# Nanobody mutations at the surface of a 4'-phosphopantetheinyl transferase domain

The target is a 4'-phosphopantetheinyl transferase domain-containing protein from Bacillota.

Target sequence: MNIRLYAVKLDRPLSEAERSTLARFLPPERQDRIKTSEPLCTYALLCRALHELYGLEDLPQLSYGEHGKPYFAAHPDVHFSLSHTRGAALLAVHNEPIGADIECLRPVSGAMRTRFHAANDADFWRLWVQRESRCKRAGISAVALRDREVPSFPNERVFALEPFPDYTAGVCTCSDADVDKLIYLTVKELI

Starting nanobody, numbered sequentially rather than by an antibody scheme: DVQLVESGGGLVQPGGSLRLSCAASGRTSSIGSMGWFRQAPGKEREFIGAIFLPSGRAYYALSEKGRFTISRDNSKNTLYLQMNSLRPEDTAVYYCAANRNIVEVTGNGWDYWGQGTLVTVSS

Backbone model:
């Protein structure tokens, strides 16, 4: 199976009505935790992708790893990674462990650029999402690593994308699979 | 389909500079990123860097020390690799590659490849 990527851009925050509609895609345990626009969109992307790829009408029961990464214990061959940032959400789906991260490009302190050996602000966020995607695939807490390097893994593959103008994304897997064309969805298509 | 043709390789002395070119032709509207790789004798192909064509943002493998610069022609059909302060260990066949608007920074998962151009750094 190739890696499947889904993204949505939000031109504005969701209305209360839109948030209420998208909340139907949340698992029960997340209803009280997820109330803002972009995280709601990640679960809507997930439900859409599960329907399109596997014919699933409902979100399977989620389990959570040591660091809170959701997974499907009943569907061990269905892996995914959710990510959001201001104005956008990203989903990666694969049949092996996968990590994905998206960030909007924005100013970063000179100290942070220096710590990450970044040539400029955009380069910092590119390096950041690649690091985050590697951590998410491996189930490692990026916070616990602090400034230590992410451990190397056999056959680790990292992909860089610019899903939207002024956005950068990273995707990581250890499989031999290719990445399919990014599927762009609108908020209207998710509702 | 897309064809990629590298040029500008040759013999250069240590400390010298060389500029490689990659001309893209065919269905160029289907590509969104281009990159440079190299393969030294007896070694695996190594990623050097890439550029996203719409943004013009270039970036480089973590192992690069700032001696190489990736750029493109304003026409967006030609990719360049400027190599400065060349060393004997830079001797390799240099390949241009192209992909959709995605870059595999760790490997060879690119849709289109050139035939390569040989760079030899020797006194």
């Amino acid at each position: 199976m190739n890696i499947r990527l889904y993204a949505v851009k939000l031109d504005r925050p969701l209305s209360e009505a839109e948030r209420s509609t998208l909340a139907r895609f949340l698992p029960p345990e997340r209803q009280d935790r997820i109330k803002t626009s972009e995280p709601l969109c990640t679960y809507a992307l997930l439900c859409r992708a599960l329907h399109e790829l596997y014919g699933l009408e409902d979100l399977p029961q989620l389990s959570y790893g040591e660091h809170g990464k959701p997974y499907f214990a009943a569907h061990p061959d269905v892996h995914f990674s959710l990510s959001h940032t201001r104005g956008a959400a990203l989903l990666a789906v694969h049949n092996e462990p996968i990590g994905a991260d998206i960030e909007c490009l924005r100013p970063v302190s000179g100290a942070m650029r220096t710590r990450f050996h970044a040539a400029n602000d955009a380069d910092f966020w590119r390096l950041w999402v690649q690091r985050e995607s590697r951590c998410k695939r491996a189930g490692i807490s990026a916070v616990a690593l602090r400034d230590r390097e992410v451990p190397s893994f056999p056959n680790e593959r990292v992909f860089a994308l610019e899903p939207f103008p002024d956005y950068t994304a990273g995707v990581c897997t250890c499989s031999d699979a290719d990445v399919d064309k990014l599927i762009y969805l609108t908020v209207k298509e998710l509702i | 389909d897309v064809q990629l043709v590298e040029s500008g390789g040759g013999l250069v002395q240590p400390g010298g500079s060389l500029r490689l070119s990659c001309a893209a032709s065919g269905r160029t509207s289907s590509i969104g990123s281009m990159g440079w790789f190299r393969q030294a004798p007896g070694k695996e192909r190594e990623f050097i860097g890439a550029i996203f064509l719409p943004s013009g943002r270039a970036y480089y493998a973590l192992s690069e020390k700032g001696r190489f610069t990736i750029s493109r022609d304003n026409s967006k059909n030609t990719l360049y690799l400027q190599m400065n302060s060349l060393r004997p260990e830079d001797t390799a066949v240099y390949y241009c590659a192209a992909n959709r608007n995605i870059v595999e920074v760790t490997g060879n998962g690119w849709d289109y490849w050139g035939q390569g151009t040989l760079v030899t750094v020797s006194s």

All structures and binding effects described here are computed predictions, not experimental measurements.

## CDR2 and CDR3 along the target strand

The mutant N101→L + I102→V + N108→R is predicted to bind far more weakly than the starting design, which serves as the template. In the template's CDR3, N101 hydrogen-bonds to the backbone of target E162, I102 rests against target F159, L161 and V179, and N108 has no stable partner. The mutant cannot be placed reliably, so its contacts offer no explanation.

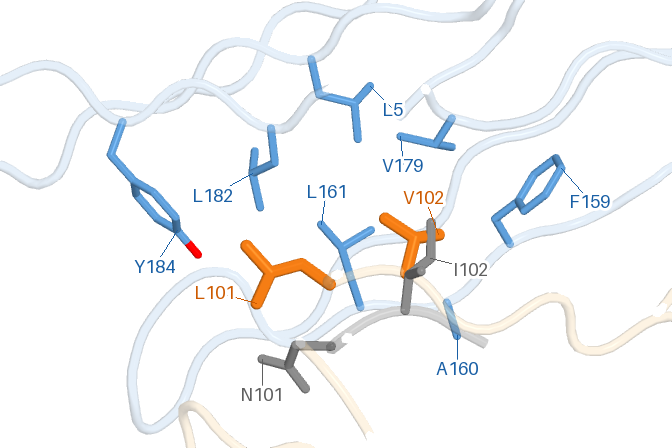
I102→V and N101→L near target F159, L161, V179 and L182, with old side chains gray, new ones orange and target residues blue. Dashes in these pictures mark polar contacts in a single prediction; only those that persist from model to model count as bonds in the text.

Predicted affinity is much lower for S55→K + R57→L + T106→V. In CDR2, S55 hydrogen-bonds to target E162, while R57 forms salt bridges with target E162 and D166. CDR3's T106 hydrogen-bonds to the backbone of target V158. No dependable complex emerges; losing these polar interactions is a plausible cause, though the mutations cannot be judged separately.

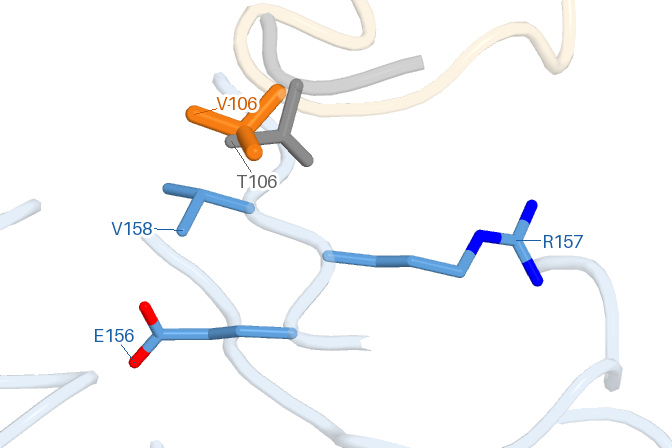
T106→V beside target E156, R157 and V158.

With E104→G alone, predicted affinity decreases sharply. The CDR3 glutamate pairs with target R157 and lies against target F159, whereas the mutant has no well-defined binding mode. Glycine removes the side chain and adds flexibility, either of which could loosen the loop's hold on the strand.

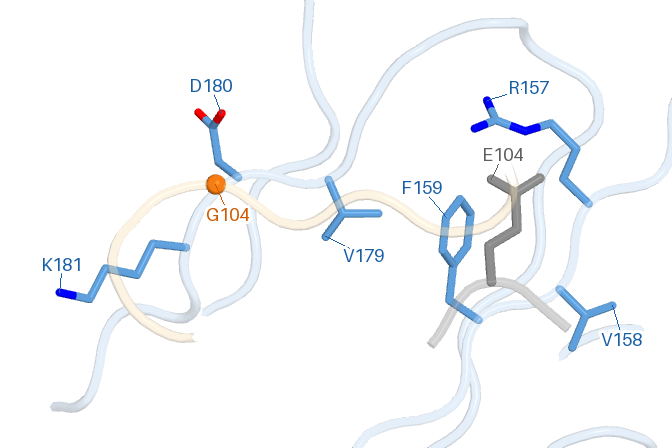
E104→G, overlaid on the template's pose, near target R157 and F159.

S55→D + R57→D + T106→E is expected to be a much weaker binder. The template's S55 and R57 face the acidic patch of target E162 and D166, and its T106 lies along target R157 and V158. The mutant's position is uncertain, but aspartates facing that patch would probably turn attraction into repulsion.

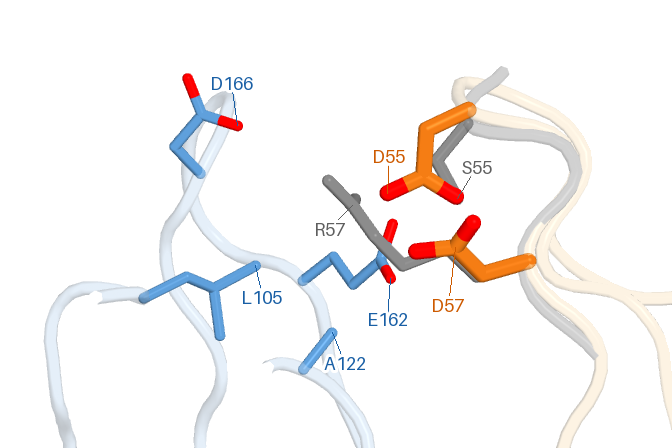
R57→D and S55→D, overlaid on the template's pose, near target E162 and D166.

R100→L is far inferior by the score. This CDR3 arginine only grazes target K181, yet leucine leaves the nanobody without a reliable placement. The direct contacts do not explain so large an effect.

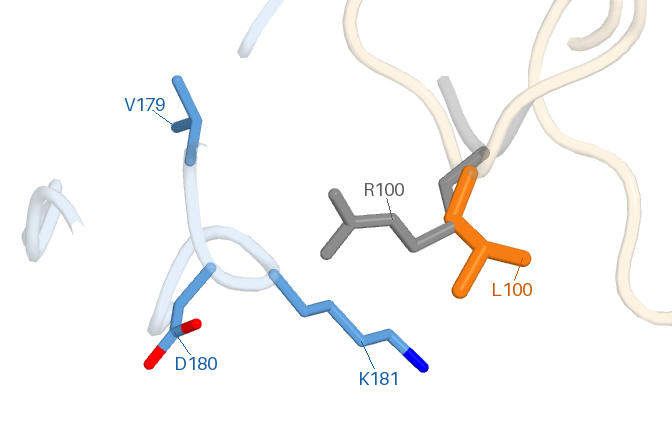
R100→L beside target V179, D180 and K181.

For S55→T + R100→T + V103→K, predicted affinity is far lower. In the template, S55 bonds to target E162, R100 skims target K181, and V103 forms a backbone-to-backbone hydrogen bond with target A160. Lysine could in principle keep that bond, but no trustworthy complex is obtained. The loss of R100 may contribute, given the preceding result.

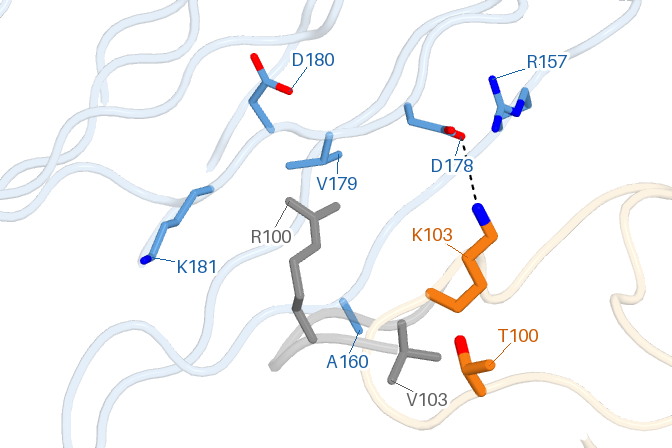
V103→K and R100→T near target A160, D180 and K181.

With N101→L + V103→I + V105→E, predicted affinity increases greatly, and this mutant becomes the template. L101 trades the asparagine's hydrogen bond for contact with target L161 and L182, while I103 keeps the backbone bond to target A160. E105 has no stable partner, and positions 105 and 106 both lose their hydrogen bonds and packing with target V158. The new hydrophobic contact may outweigh those losses, although no mutation is tested alone.

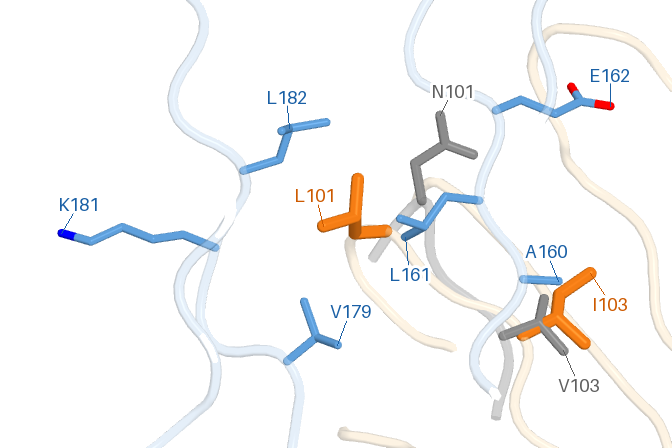
N101→L and V103→I near target A160, L161 and L182.

## CDR2 and the hydrophobic patch under CDR3

R57→K + Y59→M + I102→L is predicted to bind much more weakly than the new template. There, R57 pairs with target E162 and D166, Y59 lies against target R126 and A160, and I102 covers target F159, L161 and V179. The mutant finds no convincing orientation. Because charge and hydrophobic character are broadly preserved, side-chain shape probably matters at one or more of these sites.

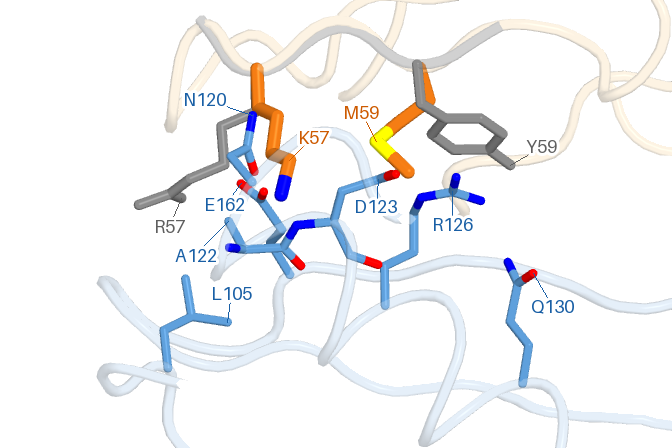
Y59→M and R57→K, overlaid on the template's pose, near target R126 and E162.

Predicted affinity decreases steeply with S55→H + R57→F + I102→V. Rings replace the CDR2 side chains that engage target E162 and D166, and residue 102 shrinks over the hydrophobic patch. The resulting geometry is unresolved, but phenylalanine cannot form the arginine's salt bridges, which may account for part of the loss.

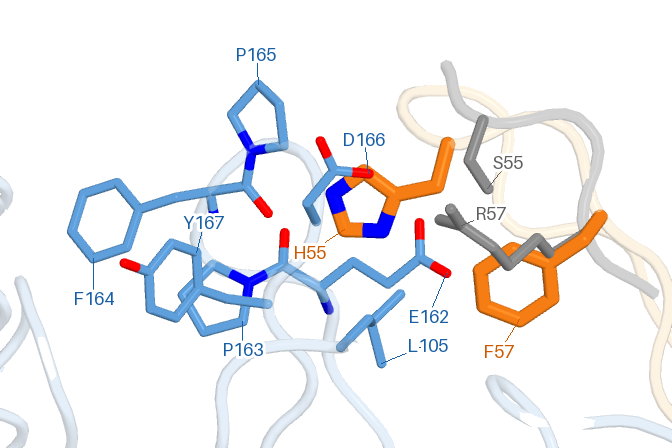
R57→F and S55→H, overlaid on the template's pose, near target L105, E162 and D166.

## The flanks of the interface

N108→R is expected to be a stronger binder and is carried forward. The CDR3 asparagine only brushes target R157 and D178, whereas arginine forms a salt bridge with target D176 and lies against target R157. Binder R57 also gains contact with target L105. Attraction to the acidic loop apparently outweighs the cost of bringing like charges together.

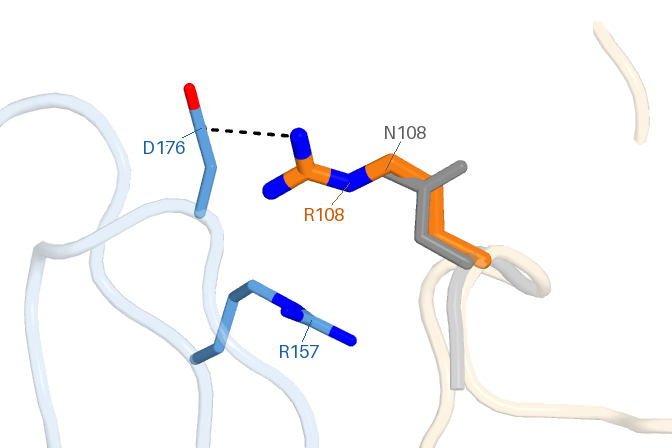
N108→R beside target R157 and D176.

L53→W + I102→V + D111→S is predicted to bind more tightly and becomes the template. Binder positions 53 and 111 have no persistent target contact before or after, and V102 still touches target F159 and V179 but no longer L161. Binder L101 gains contact with target K181, and binder R108 gains a backbone hydrogen bond to target R157. Binder R57 leaves target L105 and D166 for A122.

These mixed shifts do not single out a cause. The template now contains the whole of the unfavorable N101→L + I102→V + N108→R combination, so its effect evidently depends on the surrounding sequence.

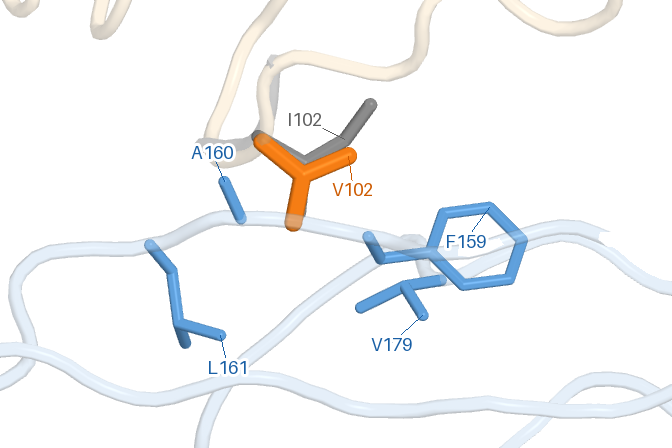
I102→V beside target F159, L161 and V179.

Y59→E is much inferior by the score. The CDR2 tyrosine rests on target R126 and A160, and the mutant has no reliable docking geometry. Glutamate might seem a natural partner for arginine, but the result suggests that this site favors a broad aromatic surface over a negative charge.

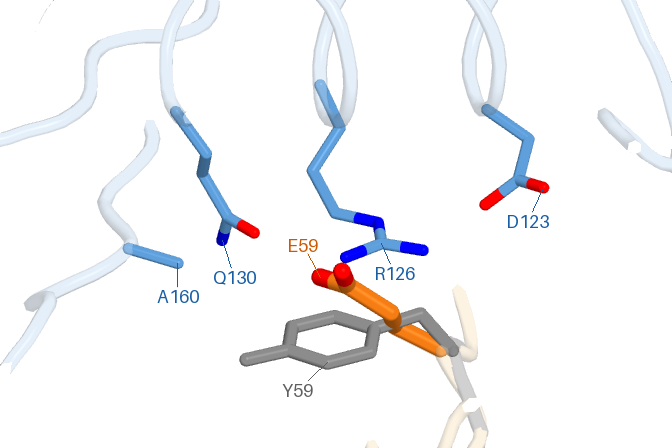
Y59→E, overlaid on the template's pose, near target D123, R126 and A160.

## The central strand and its neighboring loops

Predicted affinity is much lower for R57→H + L101→F + I103→L. H57 hydrogen-bonds to target E162 but lacks the salt bridge. F101 exchanges target L161 for V179, and L103 keeps the backbone bond while adding contact with target A160. Binder K65 and R100 gain hydrogen bonds to the backbones of target H117 and D180, respectively. These additions seemingly fail to offset the lost charge pair or the altered hydrophobic fit.

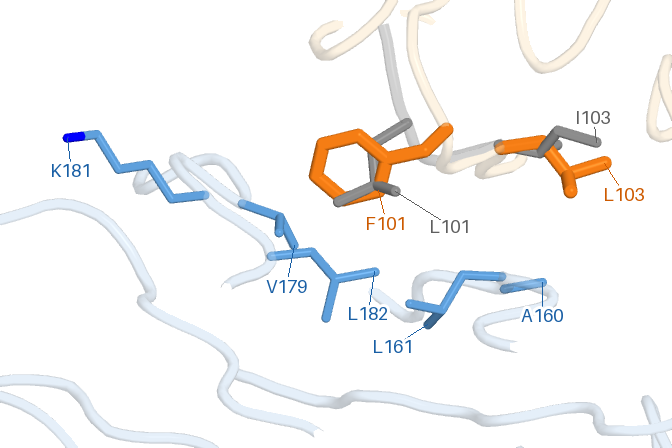
L101→F and I103→L near target A160, L161, V179 and L182.

R108→K leaves predicted affinity essentially unchanged, and the template keeps arginine. Lysine only skims target R157 and D178, without the salt bridge to target D176 or the backbone bond to target R157. A positive charge near the acidic loop may therefore matter more than those particular contacts.

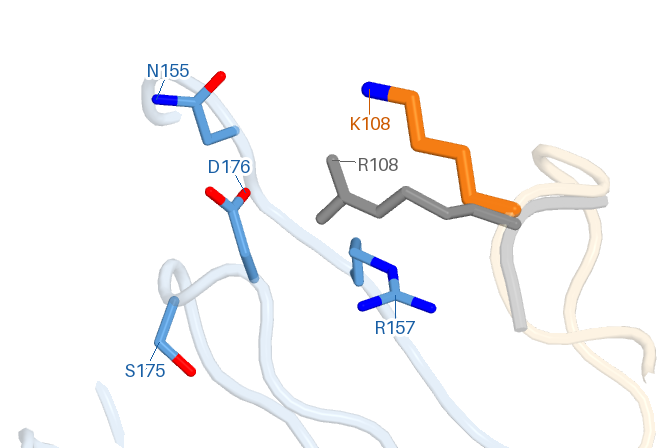
R108→K near target R157 and D176.

F52→I + I103→W + R108→H is expected to be a far weaker binder. In the template, CDR2's F52 covers target A160, L161 and E162, I103 pairs with the strand backbone, and R108 reaches target D176. No credible complex is found. Loss of the phenyl ring, crowding by tryptophan and reduced positive charge are all possible causes.

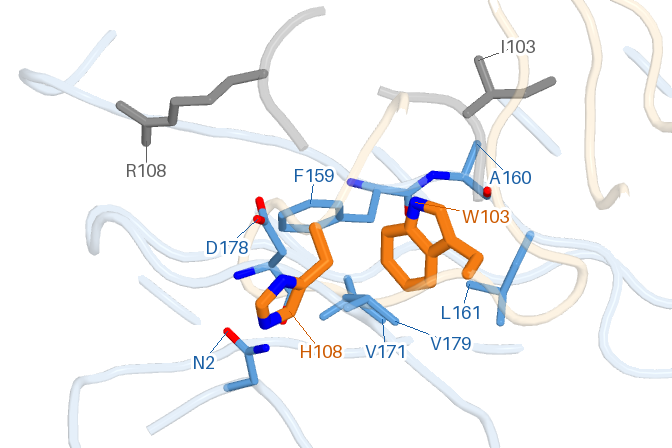
I103→W and R108→H, overlaid on the template's pose, near target F159, A160 and D178.

With F52→M + Y59→D + R108→S, predicted affinity decreases greatly. The mutations remove the rings flanking target A160 and the charge facing target D176, and the mutant's placement is uncertain. An acid at position 59 may be harmful here, as in Y59→E, but the individual contributions are unknown.

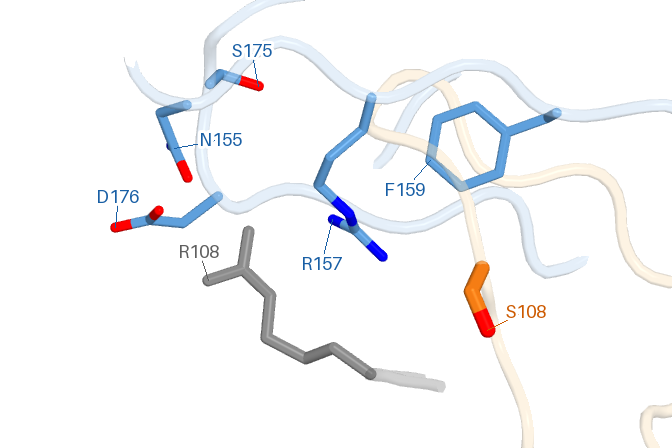
R108→S, overlaid on the template's pose, near target R157 and D176.

## The interface as a whole

The best design carries L53→W + N101→L + I102→V + V103→I + V105→E + N108→R + D111→S. Its interface is confidently modelled, and its predicted affinity is far higher than the starting nanobody's.

Final sequence: DVQLVESGGGLVQPGGSLRLSCAASGRTSSIGSMGWFRQAPGKEREFIGAIFWPSGRAYYALSEKGRFTISRDNSKNTLYLQMNSLRPEDTAVYYCAANRLVIEETGRGWSYWGQGTLVTVSS

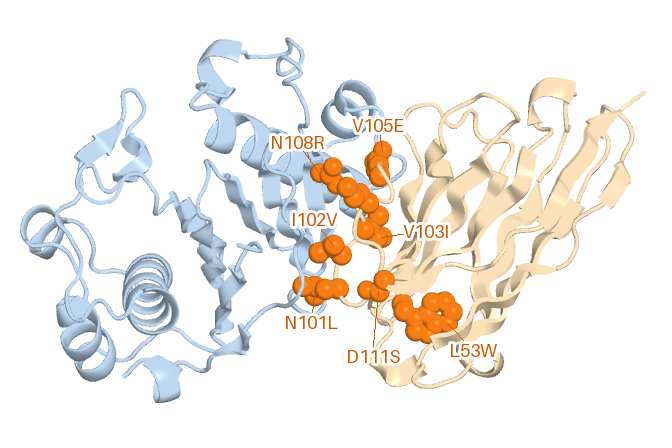
The final complex, with the target pale blue, the binder pale orange and side chains that differ from the start as orange spheres.

The predictions favor a CDR3 that pairs its backbone with target A160 through I103 and covers the adjoining hydrophobic patch with aliphatic side chains: L101 against target L161 and L182, and V102 against target F159 and V179. Nearby, they favor glutamate at binder position 104, opposite target R157, and arginine or lysine at position 108. Binder R100 is worth keeping despite its minimal contact.

In CDR2, the favored arrangement has aromatic F52 and Y59 around target A160, with Y59 also against target R126, while the small polar S55 and the positive R57 engage target E162. Of these binder residues, only Y59 is tested alone.

Single mutations argue against glycine at binder position 104, leucine at 100 and glutamate at 59. Combined mutations suggest, less firmly, avoiding acids opposite target E162, replacement of binder F52 or R57, and bulky aromatic side chains at binder positions 101 and 103.